# Antibody variants against a Y4mF family transcriptional regulator

The target was a Y4mF family transcriptional regulator from Paracoccaceae, possibly a single domain of it.

Target sequence: MIVDTNMTASSITSVSTAEELGRAIRARRLALGLHQADVAMQSGVSAPTVSAIENGKETARIGLVLQICRDLGLQITLST

Starting Fv, with heavy (HC) and light (LC) chains each numbered sequentially: VH: QVQLQESGPGLVKPSQTLSLTCSFSGFSSSPDRNHFGWIRQPSGKGLEWLAYIFPGDKKSYNPSLKSRLTISKDTSKNQVSLKITSVTAADTAVYFCARVKFFTFDYWGQGTLVTVSS VL: DIQMTQSTSSLSASVGDRVTITCRASQRISNRLAWYQQKPGKAVKLLIYYASRLQSGVPSRFSGSGSGTDYTLTISSLQQEDFATYFCQQLLSIPTTFGQGTKLEIK

Predicted structure:
Amino acid sequence: MIVDTNMTASSITSVSTAEELGRAIRARRLALGLHQADVAMQSGVSAPTVSAIENGKETARIGLVLQICRDLGLQITLST
Amino acid sequence: QVQLQESGPGLVKPSQTLSLTCSFSGFSSSPDRNHFGWIRQPSGKGLEWLAYIFPGDKKSYNPSLKSRLTISKDTSKNQVSLKITSVTAADTAVYFCARVKFFTFDYWGQGTLVTVSS
Amino acid sequence: DIQMTQSTSSLSASVGDRVTITCRASQRISNRLAWYQQKPGKAVKLLIYYASRLQSGVPSRFSGSGSGTDYTLTISSLQQEDFATYFCQQLLSIPTTFGQGTKLEIK
Repeated sequence: MIVDTNMTASSITSVSTAEELGRAIRARRLALGLHQADVAMQSGVSAPTVSAIENGKETARIGLVLQICRDLGLQITLST
Repeated sequence: QVQLQESGPGLVKPSQTLSLTCSFSGFSSSPDRNHFGWIRQPSGKGLEWLAYIFPGDKKSYNPSLKSRLTISKDTSKNQVSLKITSVTAADTAVYFCARVKFFTFDYWGQGTLVTVSS
Repeated sequence: DIQMTQSTSSLSASVGDRVTITCRASQRISNRLAWYQQKPGKAVKLLIYYASRLQSGVPSRFSGSGSGTDYTLTISSLQQEDFATYFCQQLLSIPTTFGQGTKLEIK
């Protein structure tokens, strides 16, 4: 796993919509200096699929979304 | 702990096929989702990339060696294999397997020496 | 193919020194470059990816910089454990290629 240790602070962001999660994914990718095509190759999906997920596609397959998050080093936490 | 360990024959005669195996463990993702590659280093020389294996059994080979290389993965055994046909003395090297992340090699095995000698 | 050149094959330095290792690509590689550390009998370690990003678990005295065709690895205050051979790798195109290495030795 590649982790960007140059980030100034770790934070936990609450997401409740596909749009919010997609924005967090895009922000992480950009912070790592990656293109959508790089994520697509790493995750075994198409570049349009990466773009759709980043734009908040509500019907995206959850398995692909979680795989992209893992590849980017995003940790998803559930709380009650 | 992420671990990769190469296993090979040590000594191979010219014209034979060199077979290498990499055993991997300790990865948080399932074996199907990890990417692997092979790299070699002739004594006192630089590193040479040989092959990648990607999800869906997609493979990429160094074009200068492509006709002689075969990479494969057996997820049930947590192994990646490399075969090199028709070896010569130029194939004498330390052979490394490594995990691939965004085309980098973020975890390497310790390497296994293969000598091609008459 | 993209050739990676490390013009210095060997450097001598002392503990505490600032050390710079350079790598030149035969064409622009858009920061698609990694740095590795190799010690005899040890697994190779990734230090830097995408020219300047520090790999997890790598000490902050290591940094990478550069753009276009010219890239550098810097060790800000050399430690005893940093004596090793350092390789760059271009990640832009297949075949991915490595520099020939720079050996960092005790003065």

All structures and binding outcomes here were computed rather than measured.

## The HC loops near target Arg70 and Asp71

The first variant, HC Lys101→Trp in CDR-H3, ranked better than the starting design and became the parent, the design on which further edits were made. Lysine had rested against target Asp71, whereas tryptophan hydrogen-bonded to that residue's backbone. A rigid, uncharged donor may suit this spot, which also lies near the positive charge of target Arg70.

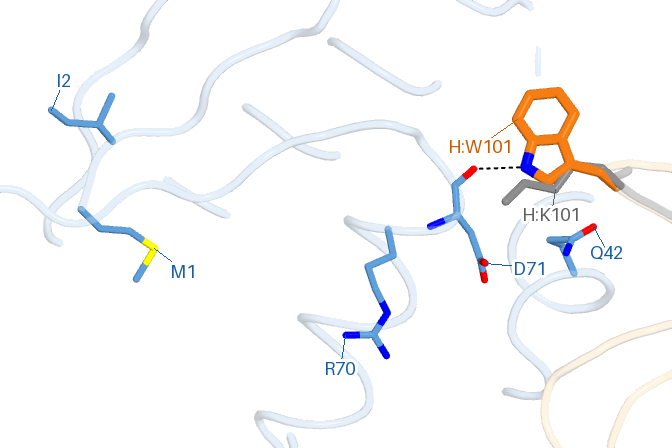
HC Lys101→Trp beside target Gln42, Arg70 and Asp71, with the old side chain in gray, the new one in orange and target residues in blue. These views use one predicted model apiece and draw its polar contacts as dashes; the description keeps to bonds found in a majority of the models.

HC Arg33→His, in CDR-H1, ranked about level with the parent and was not kept. Histidine preserved arginine's packing and hydrogen bond with target Gln67 but dropped its bond to the target Ser43 backbone. HC Phe54 also lost contact with target Met41, as did HC Phe102 with target Asp71. Either these contacts mattered little, or removing a positive charge near target Arg70 offset them.

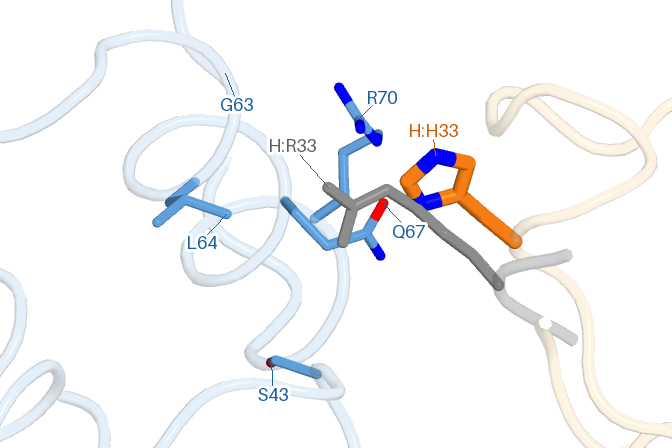
HC Arg33→His with target Ser43, Gln67 and Arg70.

## The surface around target Asp38

With LC Arg32→Ile in CDR-L1, the design ranked far lower, so arginine stayed. It had formed a salt bridge with target Asp38 and hydrogen bonds to target His35 and the Gly33 backbone. A short hydrocarbon side chain can supply none of these, which probably explains the drop. The variant could not be placed reliably on the target, leaving its own contacts unknown.

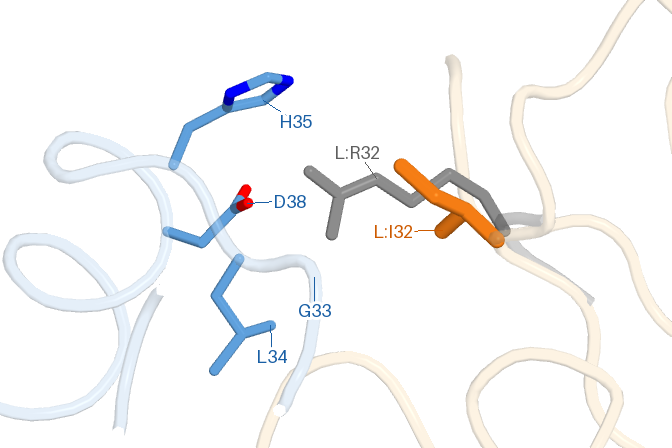
LC Arg32→Ile laid onto the parent's pose, with target Gly33, His35 and Asp38.

HC Phe102→His, in CDR-H3, ranked far worse than the parent. Phenylalanine had nestled among target Leu34, Asp38, Val39, Gln42, Asp71 and Leu72, while its backbone hydrogen-bonded to Gln42. The histidine variant gave no trustworthy binding geometry. Its smaller, more polar ring was presumably a poor match for a pocket lined partly by leucine and valine.

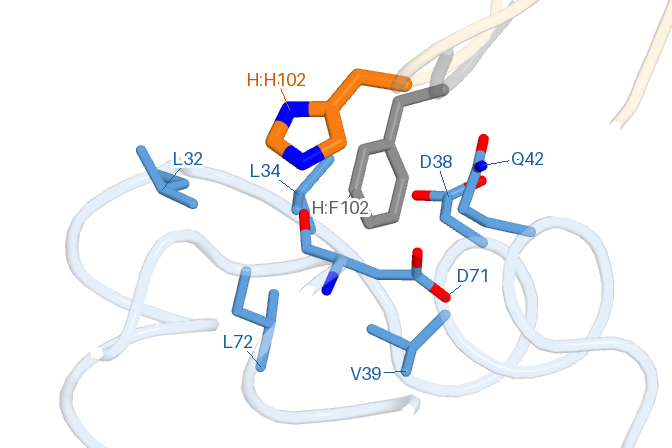
HC Phe102→His superimposed on the parent's pose, among target Leu34, Asp38, Val39, Gln42, Asp71 and Leu72.

At the same position, HC Phe102→Tyr was expected to be a weaker binder than the parent. Tyrosine retained most of the packing and the backbone bond to target Gln42. It added a hydrogen bond to the target Asp71 backbone but lost contact with target Leu72. The new bond may not have repaid the cost of taking a hydroxyl out of water and fitting it into the pocket.

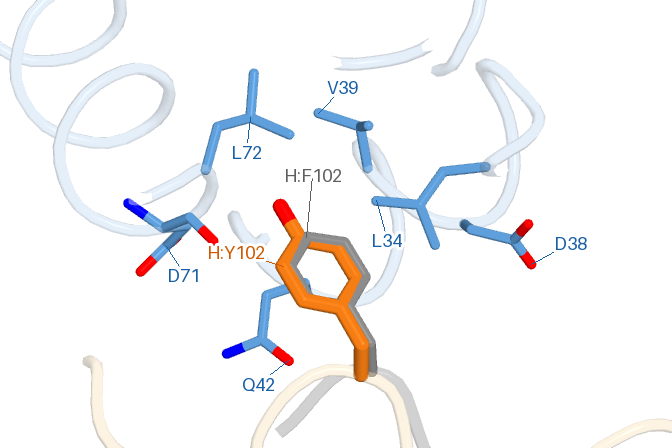
HC Phe102→Tyr with target Leu34, Gln42, Asp71 and Leu72.

## CDR-H2 and CDR-L2

HC Pro55→Thr lowered the ranking and was set aside. In CDR-H2, proline had sat against target Gly44, while threonine only grazed target Gln42, Ser43 and Gly44. Glycine leaves its backbone exposed for a ring to lie against, so losing that close fit is a plausible cause.

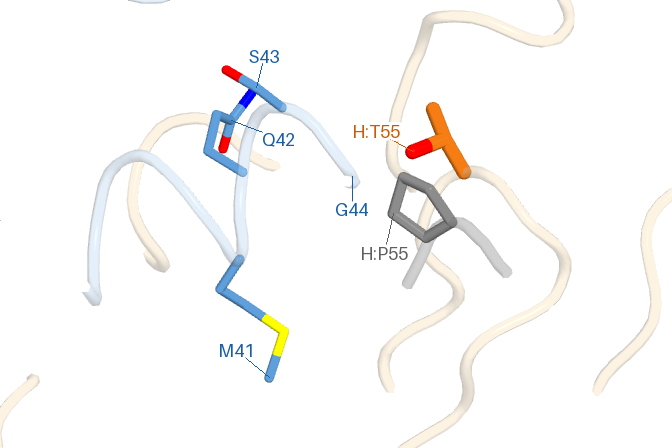
HC Pro55→Thr next to target Gln42, Ser43 and Gly44.

LC Arg53→Asn, in CDR-L2, ranked higher and was carried forward. Arginine had hydrogen-bonded to the backbone of target Ala31. Asparagine bonded to the backbone of target Leu32 instead and packed against that residue, while LC Leu54 gained contact with target Thr8. A short, neutral amide may fit this helix end more closely than a long, charged side chain.

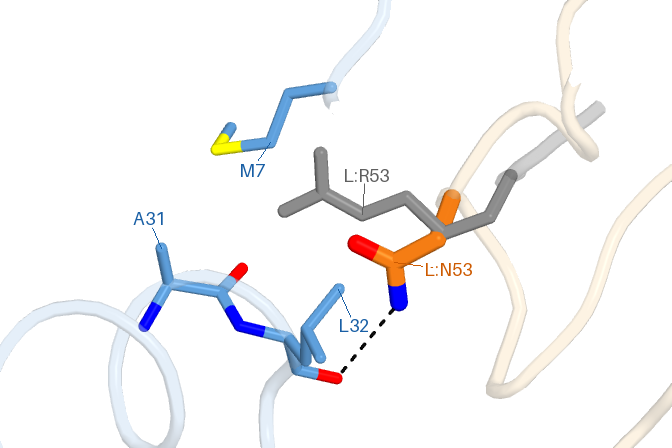
LC Arg53→Asn with target Ala31 and Leu32.

## The pocket between target Leu34 and Gln42

Against this new parent, HC Phe102→Val ranked far lower. Valine still touched target Leu34 and Gln42 and kept the backbone hydrogen bond, but it no longer reached target Asp38 or Val39. The antibody shifted on the target, and the contacts of LC Asn53 and Leu54 disappeared. An underfilled pocket apparently disturbed the fit well beyond the edited residue.

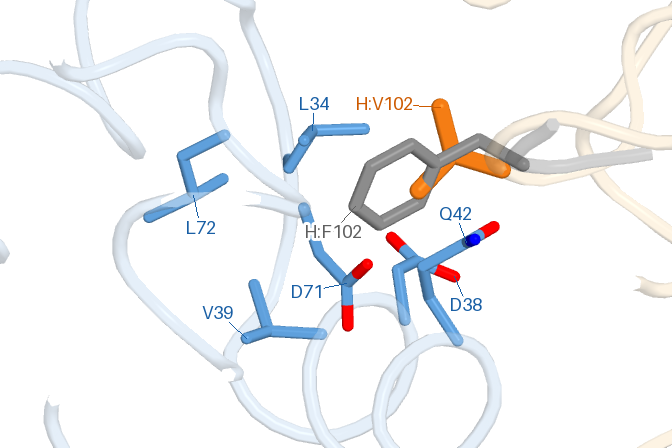
HC Phe102→Val among target Leu34, Asp38, Val39 and Gln42.

HC Phe102→Leu ranked worse, leaving phenylalanine in place. Like valine, leucine held on to target Leu34 and Gln42 but gave up Asp38 and Val39. The pose moved again, separating LC Asn53 from target Leu32 and creating contacts elsewhere, including HC Lys58 against target Met41. Leucine's extra bulk may explain why it cost less than valine, but hydrophobicity alone did not seem to replace a flat ring.

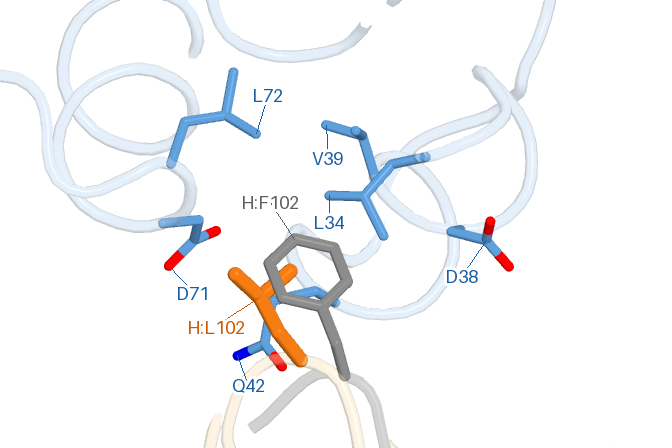
HC Phe102→Leu among target Leu34, Asp38, Val39 and Gln42.

## The target backbone at Gln42 and Asp71

The CDR-H1 edit HC His35→Asn ranked far better, and this variant became the parent. Both side chains hydrogen-bonded to the backbone of target Gln42, though only histidine also packed against that residue. Elsewhere, HC Pro55 gained contact with target Gly44 and HC Phe103 with target Asp38, while LC Asn53 and Leu54 lost their contacts. The smaller donor may have let the HC loops settle more comfortably, but the contacts alone do not account for so large a gain.

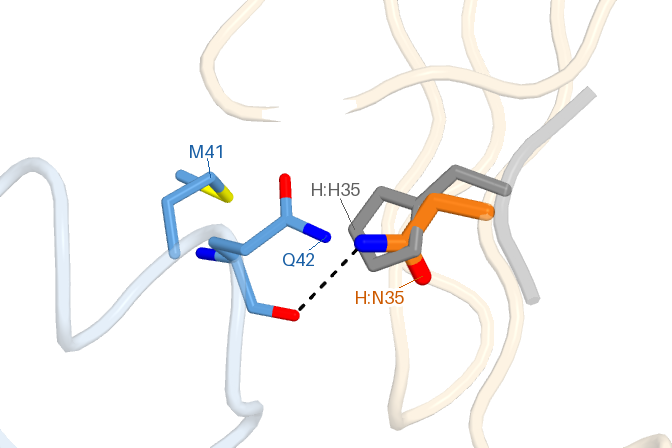
HC His35→Asn beside target Met41 and Gln42.

HC Trp101→Arg gave a design expected to bind more weakly, so tryptophan was retained. Both residues hydrogen-bonded to the target Asp71 backbone. With arginine, the bond to target Gln67 passed from HC Arg33 to HC Ser29, HC Phe103 left target Asp38, and LC Asn53 touched target Leu32 again. Since both lysine and arginine ranked below tryptophan, its shape or neutrality probably mattered beyond the hydrogen bond itself.

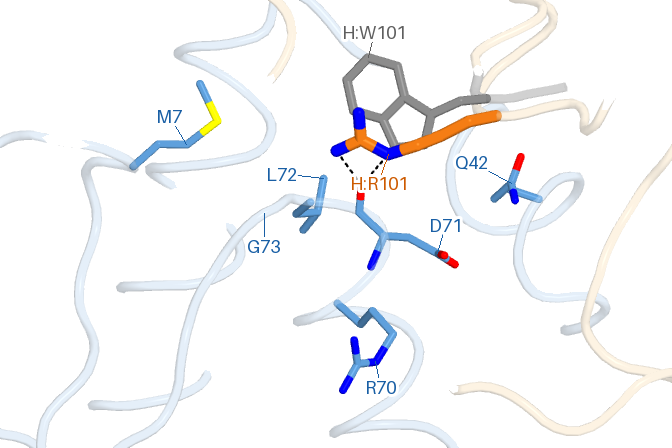
HC Trp101→Arg with target Arg70, Asp71 and Leu72.

## The stretch from target Asp38 to Gly44

HC Phe103→Ile, in CDR-H3, ranked below the parent. Phenylalanine had lain across target Asp38 and Met41, about a helical turn apart, whereas isoleucine made only glancing contact with Met41. The shorter, branched side chain seemed unable to cover that face of the helix.

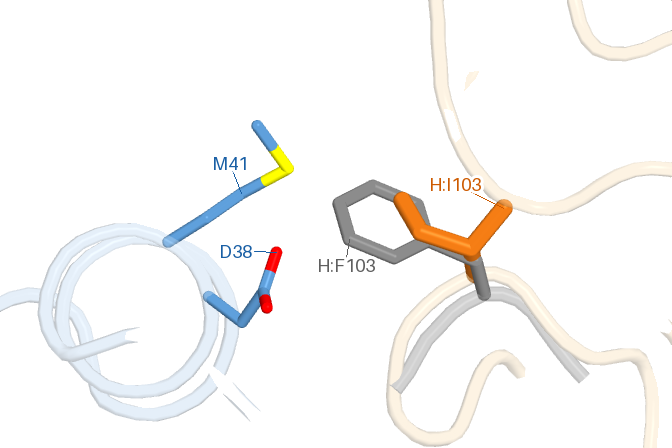
HC Phe103→Ile with target Asp38 and Met41.

HC Pro55→Tyr left the ranking essentially unchanged, and proline stayed. Proline had contacted target Gln42 and Gly44 in this parent, and tyrosine kept only Gly44. HC Arg33 moved its hydrogen bond from target Gln67 to the Gly44 backbone, and LC Arg32 gained one to target His35. Taken with the threonine variant, this suggests that covering target Gly44 mattered more than having proline specifically.

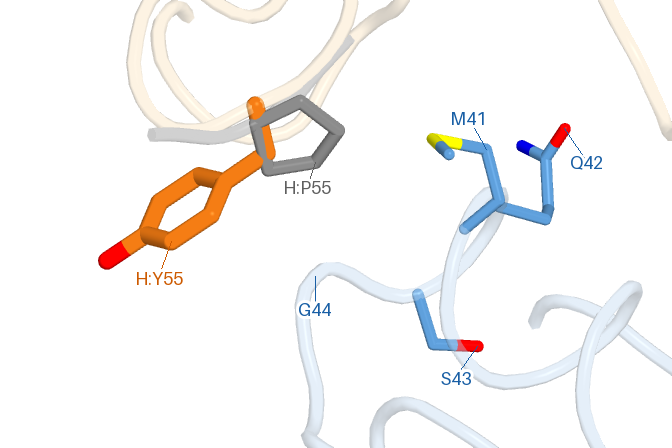
HC Pro55→Tyr next to target Gln42, Ser43 and Gly44.

The HC Phe103→His variant ranked worse and was dropped. Histidine lost the packing against target Asp38 and merely brushed Met41, much as isoleucine had. Aromatic character alone was apparently insufficient, and this surface seemed to prefer a larger, nonpolar ring.

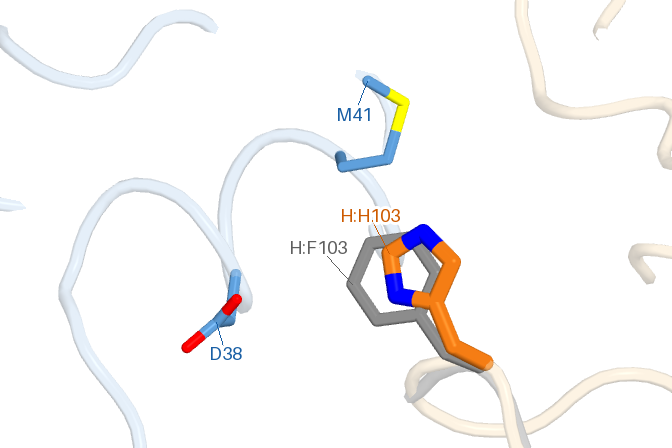
HC Phe103→His with target Asp38 and Met41.

## CDR-H1 beside target Arg70

HC Ser29→Gly ranked about the same as the parent and was not adopted. Serine and glycine each made only marginal contact with target Arg70, so there was probably little to lose by removing the side chain. The hydrogen bond from HC Arg33 to target Gln67 disappeared without an evident penalty.

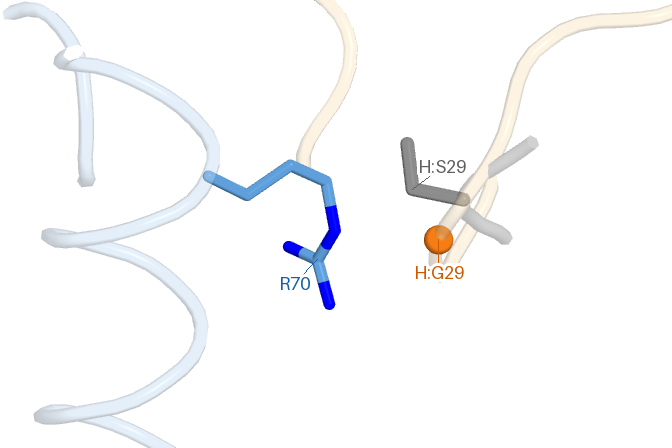
HC Ser29→Gly near target Arg70.

## The interface as a whole

The best design carried HC His35→Asn / HC Lys101→Trp / LC Arg53→Asn. It ranked far above the start, and its interface was predicted with confidence.

Final sequence: VH: QVQLQESGPGLVKPSQTLSLTCSFSGFSSSPDRNNFGWIRQPSGKGLEWLAYIFPGDKKSYNPSLKSRLTISKDTSKNQVSLKITSVTAADTAVYFCARVWFFTFDYWGQGTLVTVSS VL: DIQMTQSTSSLSASVGDRVTITCRASQRISNRLAWYQQKPGKAVKLLIYYASNLQSGVPSRFSGSGSGTDYTLTISSLQQEDFATYFCQQLLSIPTTFGQGTKLEIK

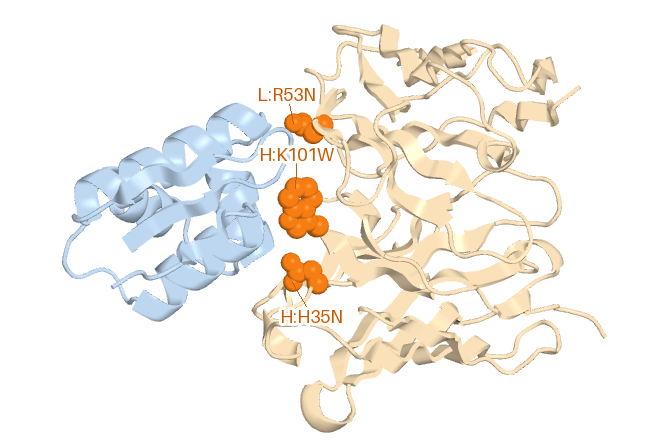
The whole final complex, with the target in pale blue, the binder in pale orange and the side chains that differ from the start as orange spheres.

The predictions favored an interface built around an aromatic CDR-H3. HC Phe102 filled the pocket formed by target Leu34, Asp38, Val39, Gln42, Asp71 and Leu72, and it outranked every replacement tried. Beside it, HC Phe103 covered target Asp38 and Met41, and HC Trp101 offered a bulky, neutral donor to the target Asp71 backbone.

Around that core, the preferred polar residues were LC Arg32, paired with target Asp38, and the compact HC Asn35, bonded to the target Gln42 backbone. Asparagine was also preferred over arginine at LC 53, although its contacts did not persist in the final model. At HC 55, either proline or tyrosine served to cover target Gly44, and HC 29 and 33 tolerated the edits tried.

The predictions argued against aliphatic or more polar side chains at HC 102 and 103, a positive charge at HC 101, threonine at HC 55, and trading the LC Arg32 salt bridge for a hydrophobic residue.